# Mutating a minibinder against a clostridial colicin D immunity protein domain

The starting design is an 86-residue helical minibinder that lays its third helix across a largely helical face of its target, a colicin D immunity protein domain-containing protein from Clostridia.

Target sequence: MDGIKFKKEILNQIRRYLKGEITKEEYYDIAEPFYSEYADCCNDEIFKNKFFETVVNACIYYIDEPGLTPEIKEKEFYKELNYAYKELEKLK

Starting design: SRTEEFEERYARVKRSVKEVRENREDLSEEARKAFDRIEKLYAELEERLGEGRRFEDMSEEEKIRVEQIAFEILWVVHRYRRLLSR

Co-folded model of the target and the binder:
């Protein structure tokens, strides 16, 4: 895995979620192990920092937050990942 | 502020790691890998902060690194909790 392929797969996973190919929970289950295994292949700290500010933050606050309804969690997670995709595409 | 946000996240990290350490029996292989990752990341975070360093006094590069480590810990903890419930 090289850094270019790493960034492409990060974007691909987000796109699969946004297109409805995988659920929010499925995205959550694949993204963390992928990042943990391959992030060291990528030296683009600007890209990785933006990923943490958007995607990882959304994963922390919108997947299992007990104070939010399921409908709000789905809506906000989609909104955050859509924003993340647009920003990360600019940085690839 | 950035410092206040980091300190809140670090407090969540400490609480989460304490909780994770209390539930170590009968882990699946995936949960064990997640636990080991949490411990490795937390050890690095504690090393960087355990030298009497304050977040606001760190260089920009060091601030980014500790922020990323703290985020990653919380992310792996969320996955770990899901693995325990399966």
């Amino acid at each position: 895995m090289d850094g270019i392929k790493f960034k492409k797969e990060i974007l691909n996973q987000i796109r699969r979620y946004l297109k409805g190919e995988i659920t929010k929970e499925e995205y959550y289950d694949i993204a963390e192990p992928f990042y943990s295994e391959y992030a060291d292949c990528c030296n683009d700290e600007i890209f990785k920092n933006k990923f943490f500010e958007t995607v990882v933050n959304a994963c922390i606050y919108y997947i299992d937050e007990p104070g939010l309804t399921p409908e709000i969690k789905e809506k906000e997670f989609y909104k955050e990942l859509n924003y993340a995709y647009k920003e990360l595409e600019k940085l690839k | 502020s950035r410092t206040e946000e980091f300190e809140e996240r670090y407090a969540r990290v400490k609480r989460s790691v304490k909780e994770v350490r209390e539930n170590r029996e009968d882990l699946s292989e995936e949960a064990r890998k997640a636990f080991d990752r949490i411990e490795k990341l937390y050890a690095e975070l504690e090393e960087r902060l355990g030298e009497g360093r304050r977040f606001e006094d760190m260089s920009e590069e060091e601030k980014i690194r500790v922020e990323q480590i703290a985020f990653e810990i919380l992310w792996v903890v969320h996955r770990y909790r899901r693995l325990l419930s399966r």

At the centre of the interface, binder W75 rests among target Y28, A31, E32, Y35, F51 and V56. To one side, binder Q68, F71 and E72 gather around target F52. To the other, binder R79 forms a salt bridge with target E32, while binder R82 and R86 pair with target D29. All structures and outcomes here are computed rather than measured, so real binding may differ.

## I64L

Binder I64, on helix 3, only grazes target N49. Replacing it with leucine is predicted to strengthen binding, and this design becomes the current lead. L64 lies against target E45 and N49, and binder Q68 gains a hydrogen bond to that same glutamate. Moving the side chain's branch away from the backbone probably improves the fit.

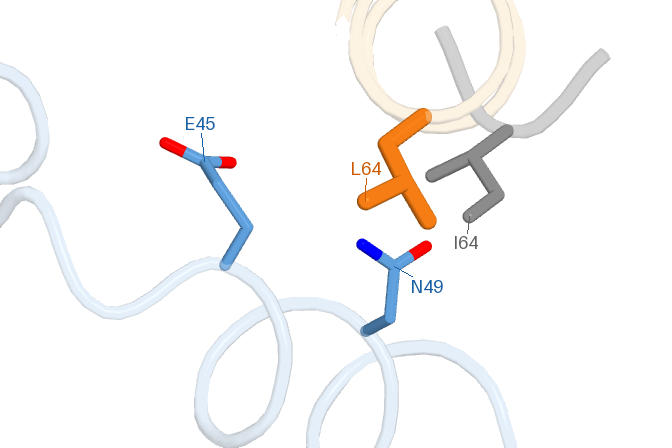
I64L beside target E45 and N49, with the old side chain in gray, the new one in orange and target residues in blue. The close-ups each come from a single predicted structure, whose polar contacts are dashed; a bond that most other predictions lack is treated as absent in the text.

## R65V

The neighbouring binder residue, R65, makes only glancing contact with target E45. Valine here is predicted to be deleterious, so arginine stays. V65 has no lasting contact with the target. So faint a lost contact explains little, though the positive charge may be useful near an acidic surface.

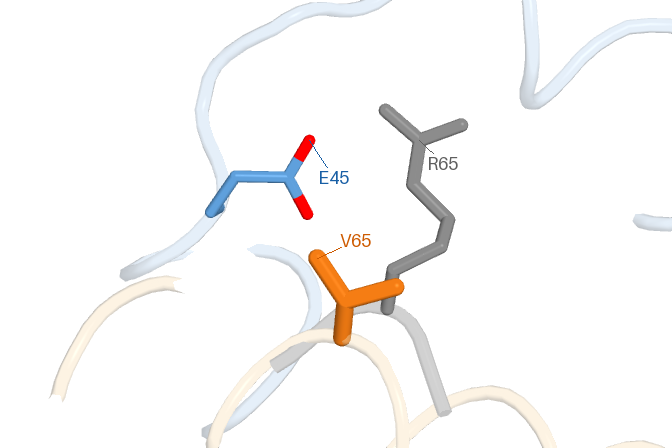
R65V near target E45.

## Q68N/H78F

Binder Q68 hydrogen-bonds to target E45 and touches target F52. Farther along helix 3, H78 contacts target Y28, I60, I63 and D64, with hydrogen bonds to Y28 and the I60 backbone. Mutating them to asparagine and phenylalanine gives a large predicted gain, and both are carried forward.

N68 hydrogen-bonds to target N49 and to both the side chain and backbone of target E45, while F78 simply rests on target Y28. Salt bridges also appear from binder R37 and K40 to target D40, and from binder R65 to target E45. The shorter amide may let the binder settle closer, but neither mutation can be credited alone.

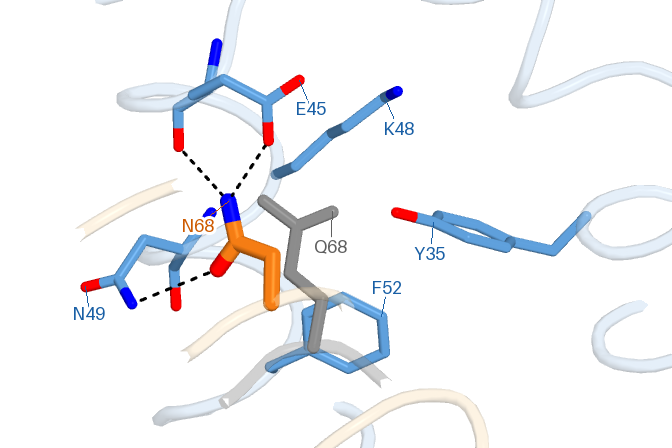
Q68N among target Y35, E45, K48, N49 and F52.

## F71K

In the current lead, binder F71 leans on target F52 from helix 3. A lysine in its place is predicted to boost binding and is kept. K71 still touches F52 and takes over the hydrogen bond to target N49 from binder N68. Lysine plausibly suits this mixed surface because its hydrocarbon stem can lie on a ring while its amine reaches a polar partner.

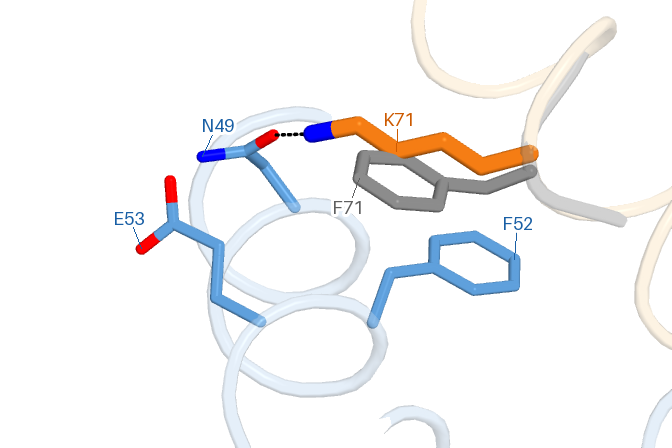
F71K with target N49, F52 and E53.

## R37H/K71R

Binder R37, on helix 2, touches target S36 and pairs with target D40, while binder K71 spans target N49 and F52. Substituting histidine and arginine is predicted to weaken binding greatly, and the current lead stands. H37 retains the serine contact without the salt bridge, and R71 retains the ring contact without the hydrogen bond. Either missing polar link could account for the loss.

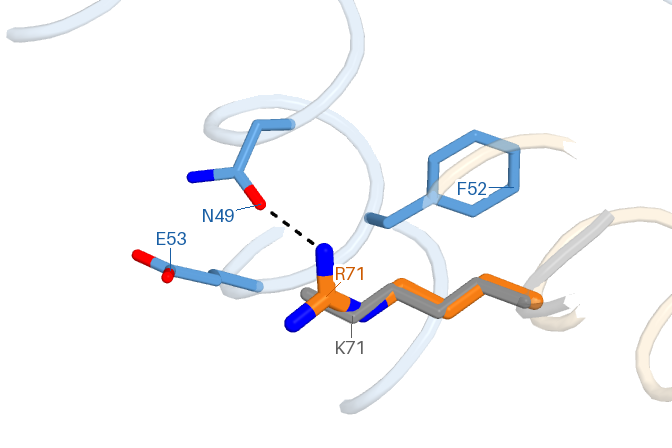
K71R alongside target N49, F52 and E53.

## W75Y/R79Y

Binder W75 occupies the central patch of target A31, E32, Y35, F51 and V56. One turn along, binder R79 lies over target E32 and P33, forming a salt bridge with the former. Tyrosine at both positions is predicted to be beneficial, making this design the current lead.

Y75 keeps most of the tryptophan's contacts and hydrogen-bonds to the backbone of target E32. Y79 gives up the salt bridge but covers target Y28, E32 and P33, and its own backbone bonds to Y28. The new hydrogen bonds and ring packing may outweigh the lost charge pair, though each tyrosine's share is unknown.

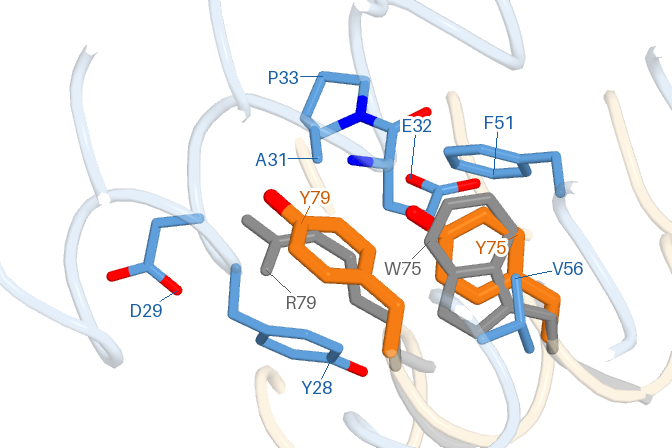
W75Y/R79Y against target Y28, D29, A31, E32, P33, F51 and V56.

## E72V

Binder E72, in the middle of helix 3, sits against target Y35 and F52. Changing it to valine brings a large predicted loss, and the mutation is dropped. The binder can no longer be placed reliably on the target, so there are no new contacts to interpret. A short, β-branched side chain may fail to reach the rings, and valine is also less favourable in helices.

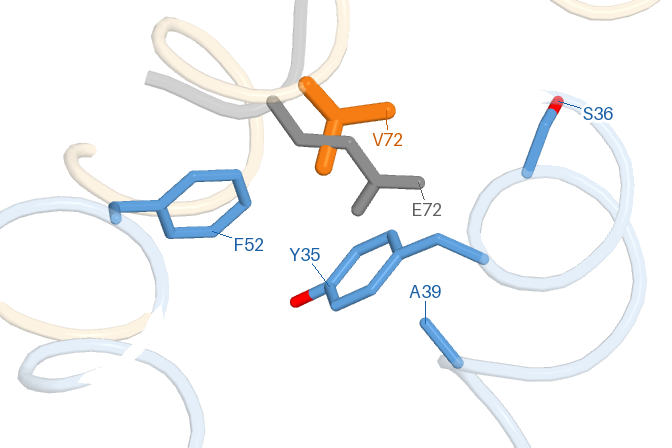
E72V near target Y35, S36, A39 and F52.

## L64F/N68R

Binder L64 nestles against target E45, I46 and N49, and binder N68 holds the side chain and backbone of that glutamate. Enlarging them to phenylalanine and arginine is predicted to be very harmful, so neither is adopted.

F64 finds no stable contact. R68 forms a salt bridge with target E45 but lacks the backbone hydrogen bond and approaches the like charge of target K48. The salt bridges from binder R37, K40 and R65 also disappear. This end of the interface may have too little room for the larger pair.

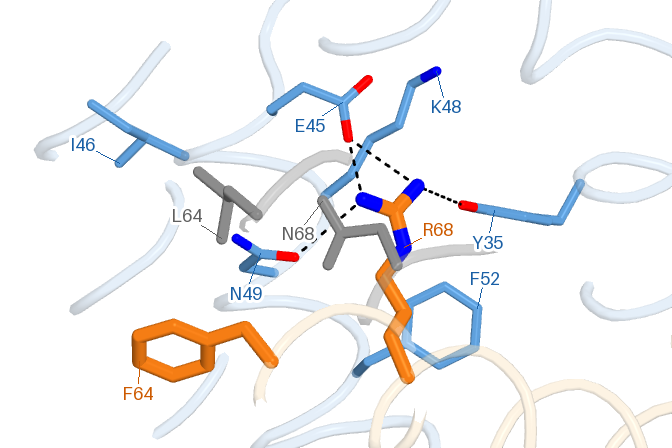
L64F/N68R among target Y35, E45, I46, K48, N49 and F52.

## L64K/E72H

This design puts lysine where binder L64 meets target E45, I46 and N49, and histidine where binder E72 meets target Y35 and F52. The pair is predicted to diminish binding sharply and is discarded. No dependable binding arrangement emerges. Given the E72V result, losing the glutamate could be enough, although K64 may contribute.

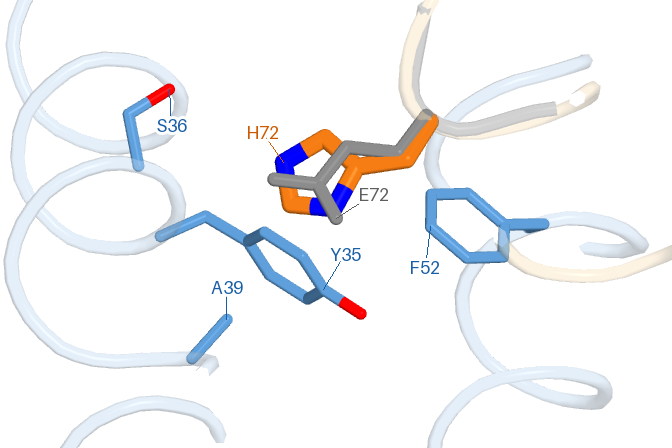
E72H, with the variant laid onto the earlier design's pose, beside target Y35, S36, A39 and F52.

## F78Q/Y79H

Late in helix 3, binder F78 now contacts target Y28 and I60, and binder Y79 covers target Y28, E32 and P33. With glutamine and histidine there, binding is predicted to weaken, and the current lead is unchanged.

Q78 hydrogen-bonds to the backbone of target C59, and binder H79 to target E32. However, helix 2 loses its contacts with target S36 and D40. The new local bonds may favour a seating that costs interactions elsewhere.

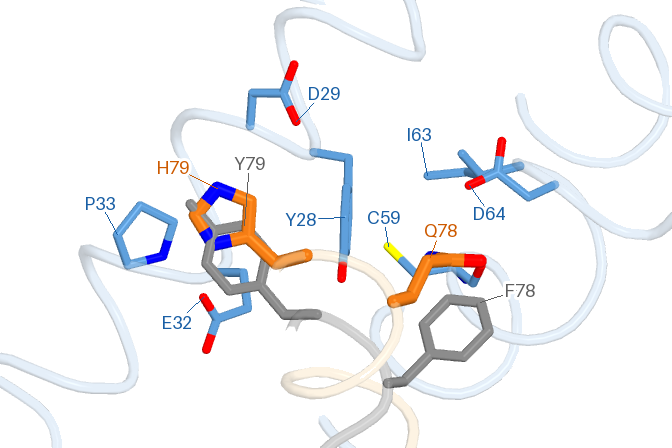
F78Q/Y79H with target Y28, D29, E32, P33, C59, I63 and D64.

## K71Y

Binder K71 bonds to target N49 while lying on target F52. Tyrosine here is predicted to be harmful, so lysine remains. Y71 touches target F52 and E53, and the hydrogen bond to N49 passes back to binder N68. Phenylalanine, arginine and tyrosine all lack lysine's direct bond to that asparagine, which suggests that the bond is part of its advantage.

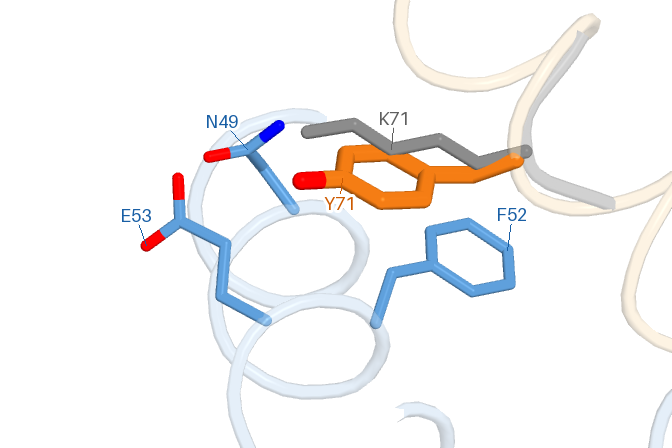
K71Y next to target N49, F52 and E53.

## Y75L/Y79H

Binder Y75 contacts target E32, Y35, F51 and V56, and binder Y79 covers target Y28, E32 and P33. Exchanging them for leucine and histidine yields a predicted loss, and both tyrosines stay. L75 reaches only target V56. H79 hydrogen-bonds to target Y28 and E32 but leaves P33. An underfilled central patch is a plausible cause, although Y79H is never tested alone.

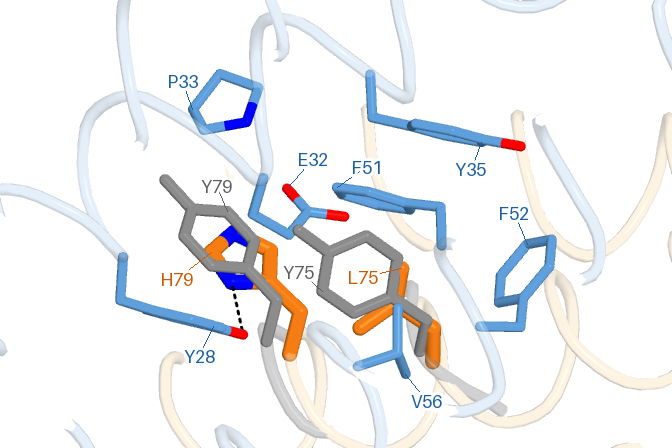
Y75L/Y79H facing target Y28, E32, P33, Y35, F51, F52 and V56.

## K71F/Y79R

Two starting residues return, replacing binder K71 at target N49 and F52, and binder Y79 at target Y28, E32 and P33. The combination is predicted to be strongly deleterious and is set aside. F71 makes no hydrogen bond to target N49, while R79 keeps the tyrosine's partners and restores the salt bridge to target E32. The earlier F71K result implicates position 71, but the contacts do not explain the size of the loss.

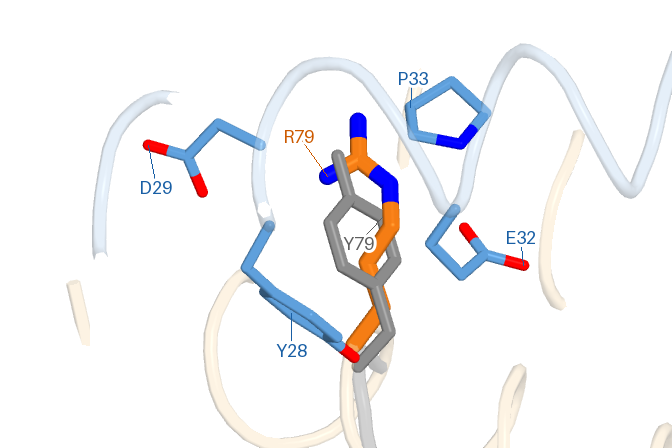
Y79R over target Y28, D29, E32 and P33.

## R65Y/E72D

Binder R65 pairs with target E45 near the like-charged target K48, and binder E72 rests on target Y35 and F52. Introducing tyrosine and aspartate is predicted to weaken binding severely, so the current lead is retained.

Neither new residue holds a contact, the binder shifts, and the helix 2 salt bridges to target D40 are lost. Aspartate preserves the charge but is one methylene shorter, hinting that reach matters at position 72. Removing R65 probably adds to the cost.

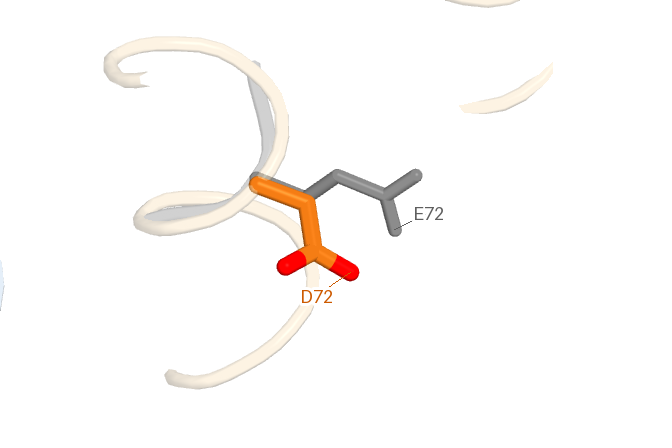
E72D, with the old binder laid onto the new pose and no target residue near enough to draw.

## N68Q/Y79R

Here binder N68, bonded to target E45, reverts to glutamine, and binder Y79, on target Y28, E32 and P33, reverts to arginine. A large predicted loss follows, and neither reversion is kept.

Q68 bonds to target Y35 instead of E45, and binder L64 loses its contacts with target E45, I46 and N49. R79 again pairs with target E32. The longer amide may unseat its end of the helix, though the arginine could share responsibility.

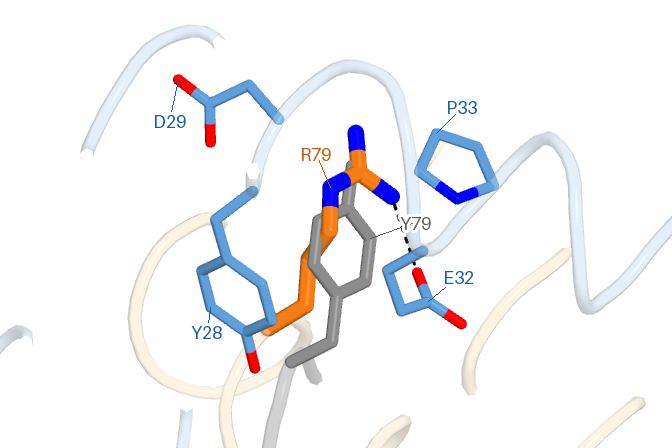
Y79R beside target Y28, D29, E32 and P33.

## N68Q/V76N

Glutamine again replaces binder N68 at target E45, N49 and F52, this time with asparagine replacing binder V76, which touches target E32. Binding is predicted to diminish greatly, and the design is not carried forward. Its placement on the target is too uncertain for contacts to explain the result. The recurrence of N68Q is suggestive, but V76N cannot be excluded.

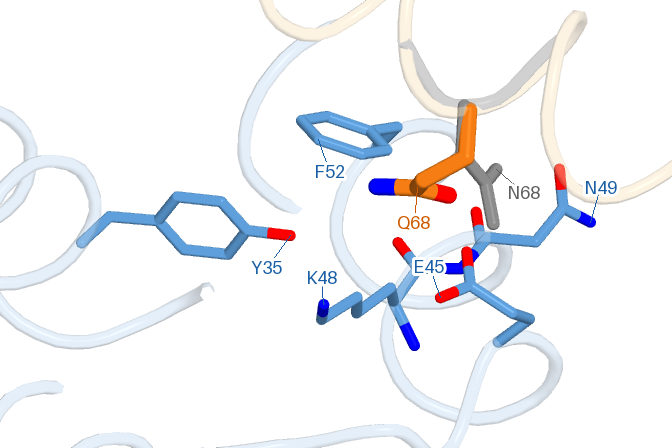
N68Q, with the variant laid onto the earlier design's pose, among target Y35, E45, K48, N49 and F52.

## R82N

Near the end of helix 3, binder R82 touches target Y28 and I63 and forms salt bridges with target D29 and D64. Asparagine is predicted to be roughly neutral, and the current lead keeps arginine. N82 still touches target Y28 and hydrogen-bonds to target D64. Salt bridges at this edge may add little, perhaps because water competes for the charges.

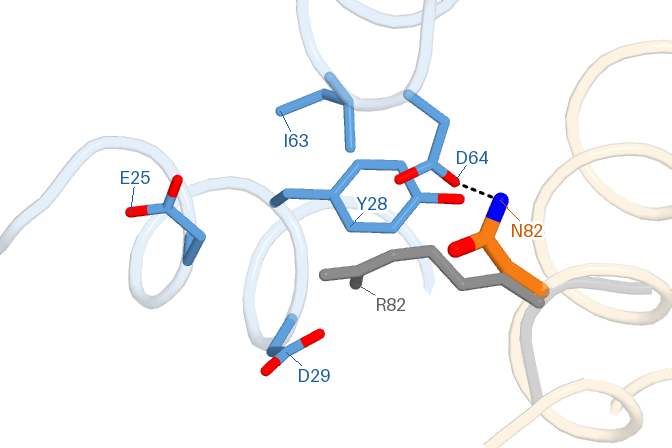
R82N with target E25, Y28, D29, I63 and D64.

## I64L/Q68N/F71K/W75Y/H78F/R79Y

The best design overall is the one reached with W75Y/R79Y. Its six accumulated mutations give a large predicted gain over the start, with a confidently modelled interface.

Final design: SRTEEFEERYARVKRSVKEVRENREDLSEEARKAFDRIEKLYAELEERLGEGRRFEDMSEEEKLRVENIAKEILYVVFYYRRLLSR

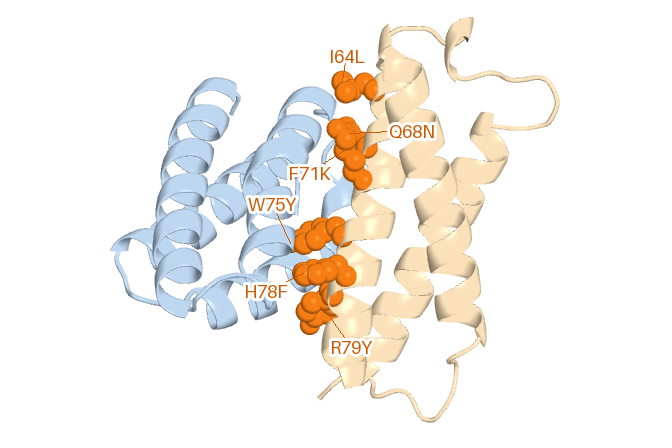
The final complex, with the target in pale blue, the binder in pale orange and side chains that differ from the start as orange spheres.

The predictions favour a binder whose third helix carries the interface. At one end, they prefer leucine at 64 against target E45, I46 and N49, a short amide at 68 that bonds to the target E45 backbone, and lysine at 71 spanning target N49 and F52. In the centre, they favour glutamate at 72 against target Y35 and F52, and an aromatic residue at 75 that can also bond to the target E32 backbone. Aromatic residues at 78 and 79 cover target Y28. The preferences at 68, 75, 78 and 79 rest on paired mutations.

Around this core, positive charges at binder 37, 40 and 65 complement target D40 and E45, whereas binder 82 tolerates a neutral amide. The predictions argue against replacing binder E72, enlarging 64 and 68 together, or exchanging the aromatic pairs for smaller residues. They also caution against judging a mutation by one new hydrogen bond or salt bridge, since such local additions often accompany losses elsewhere.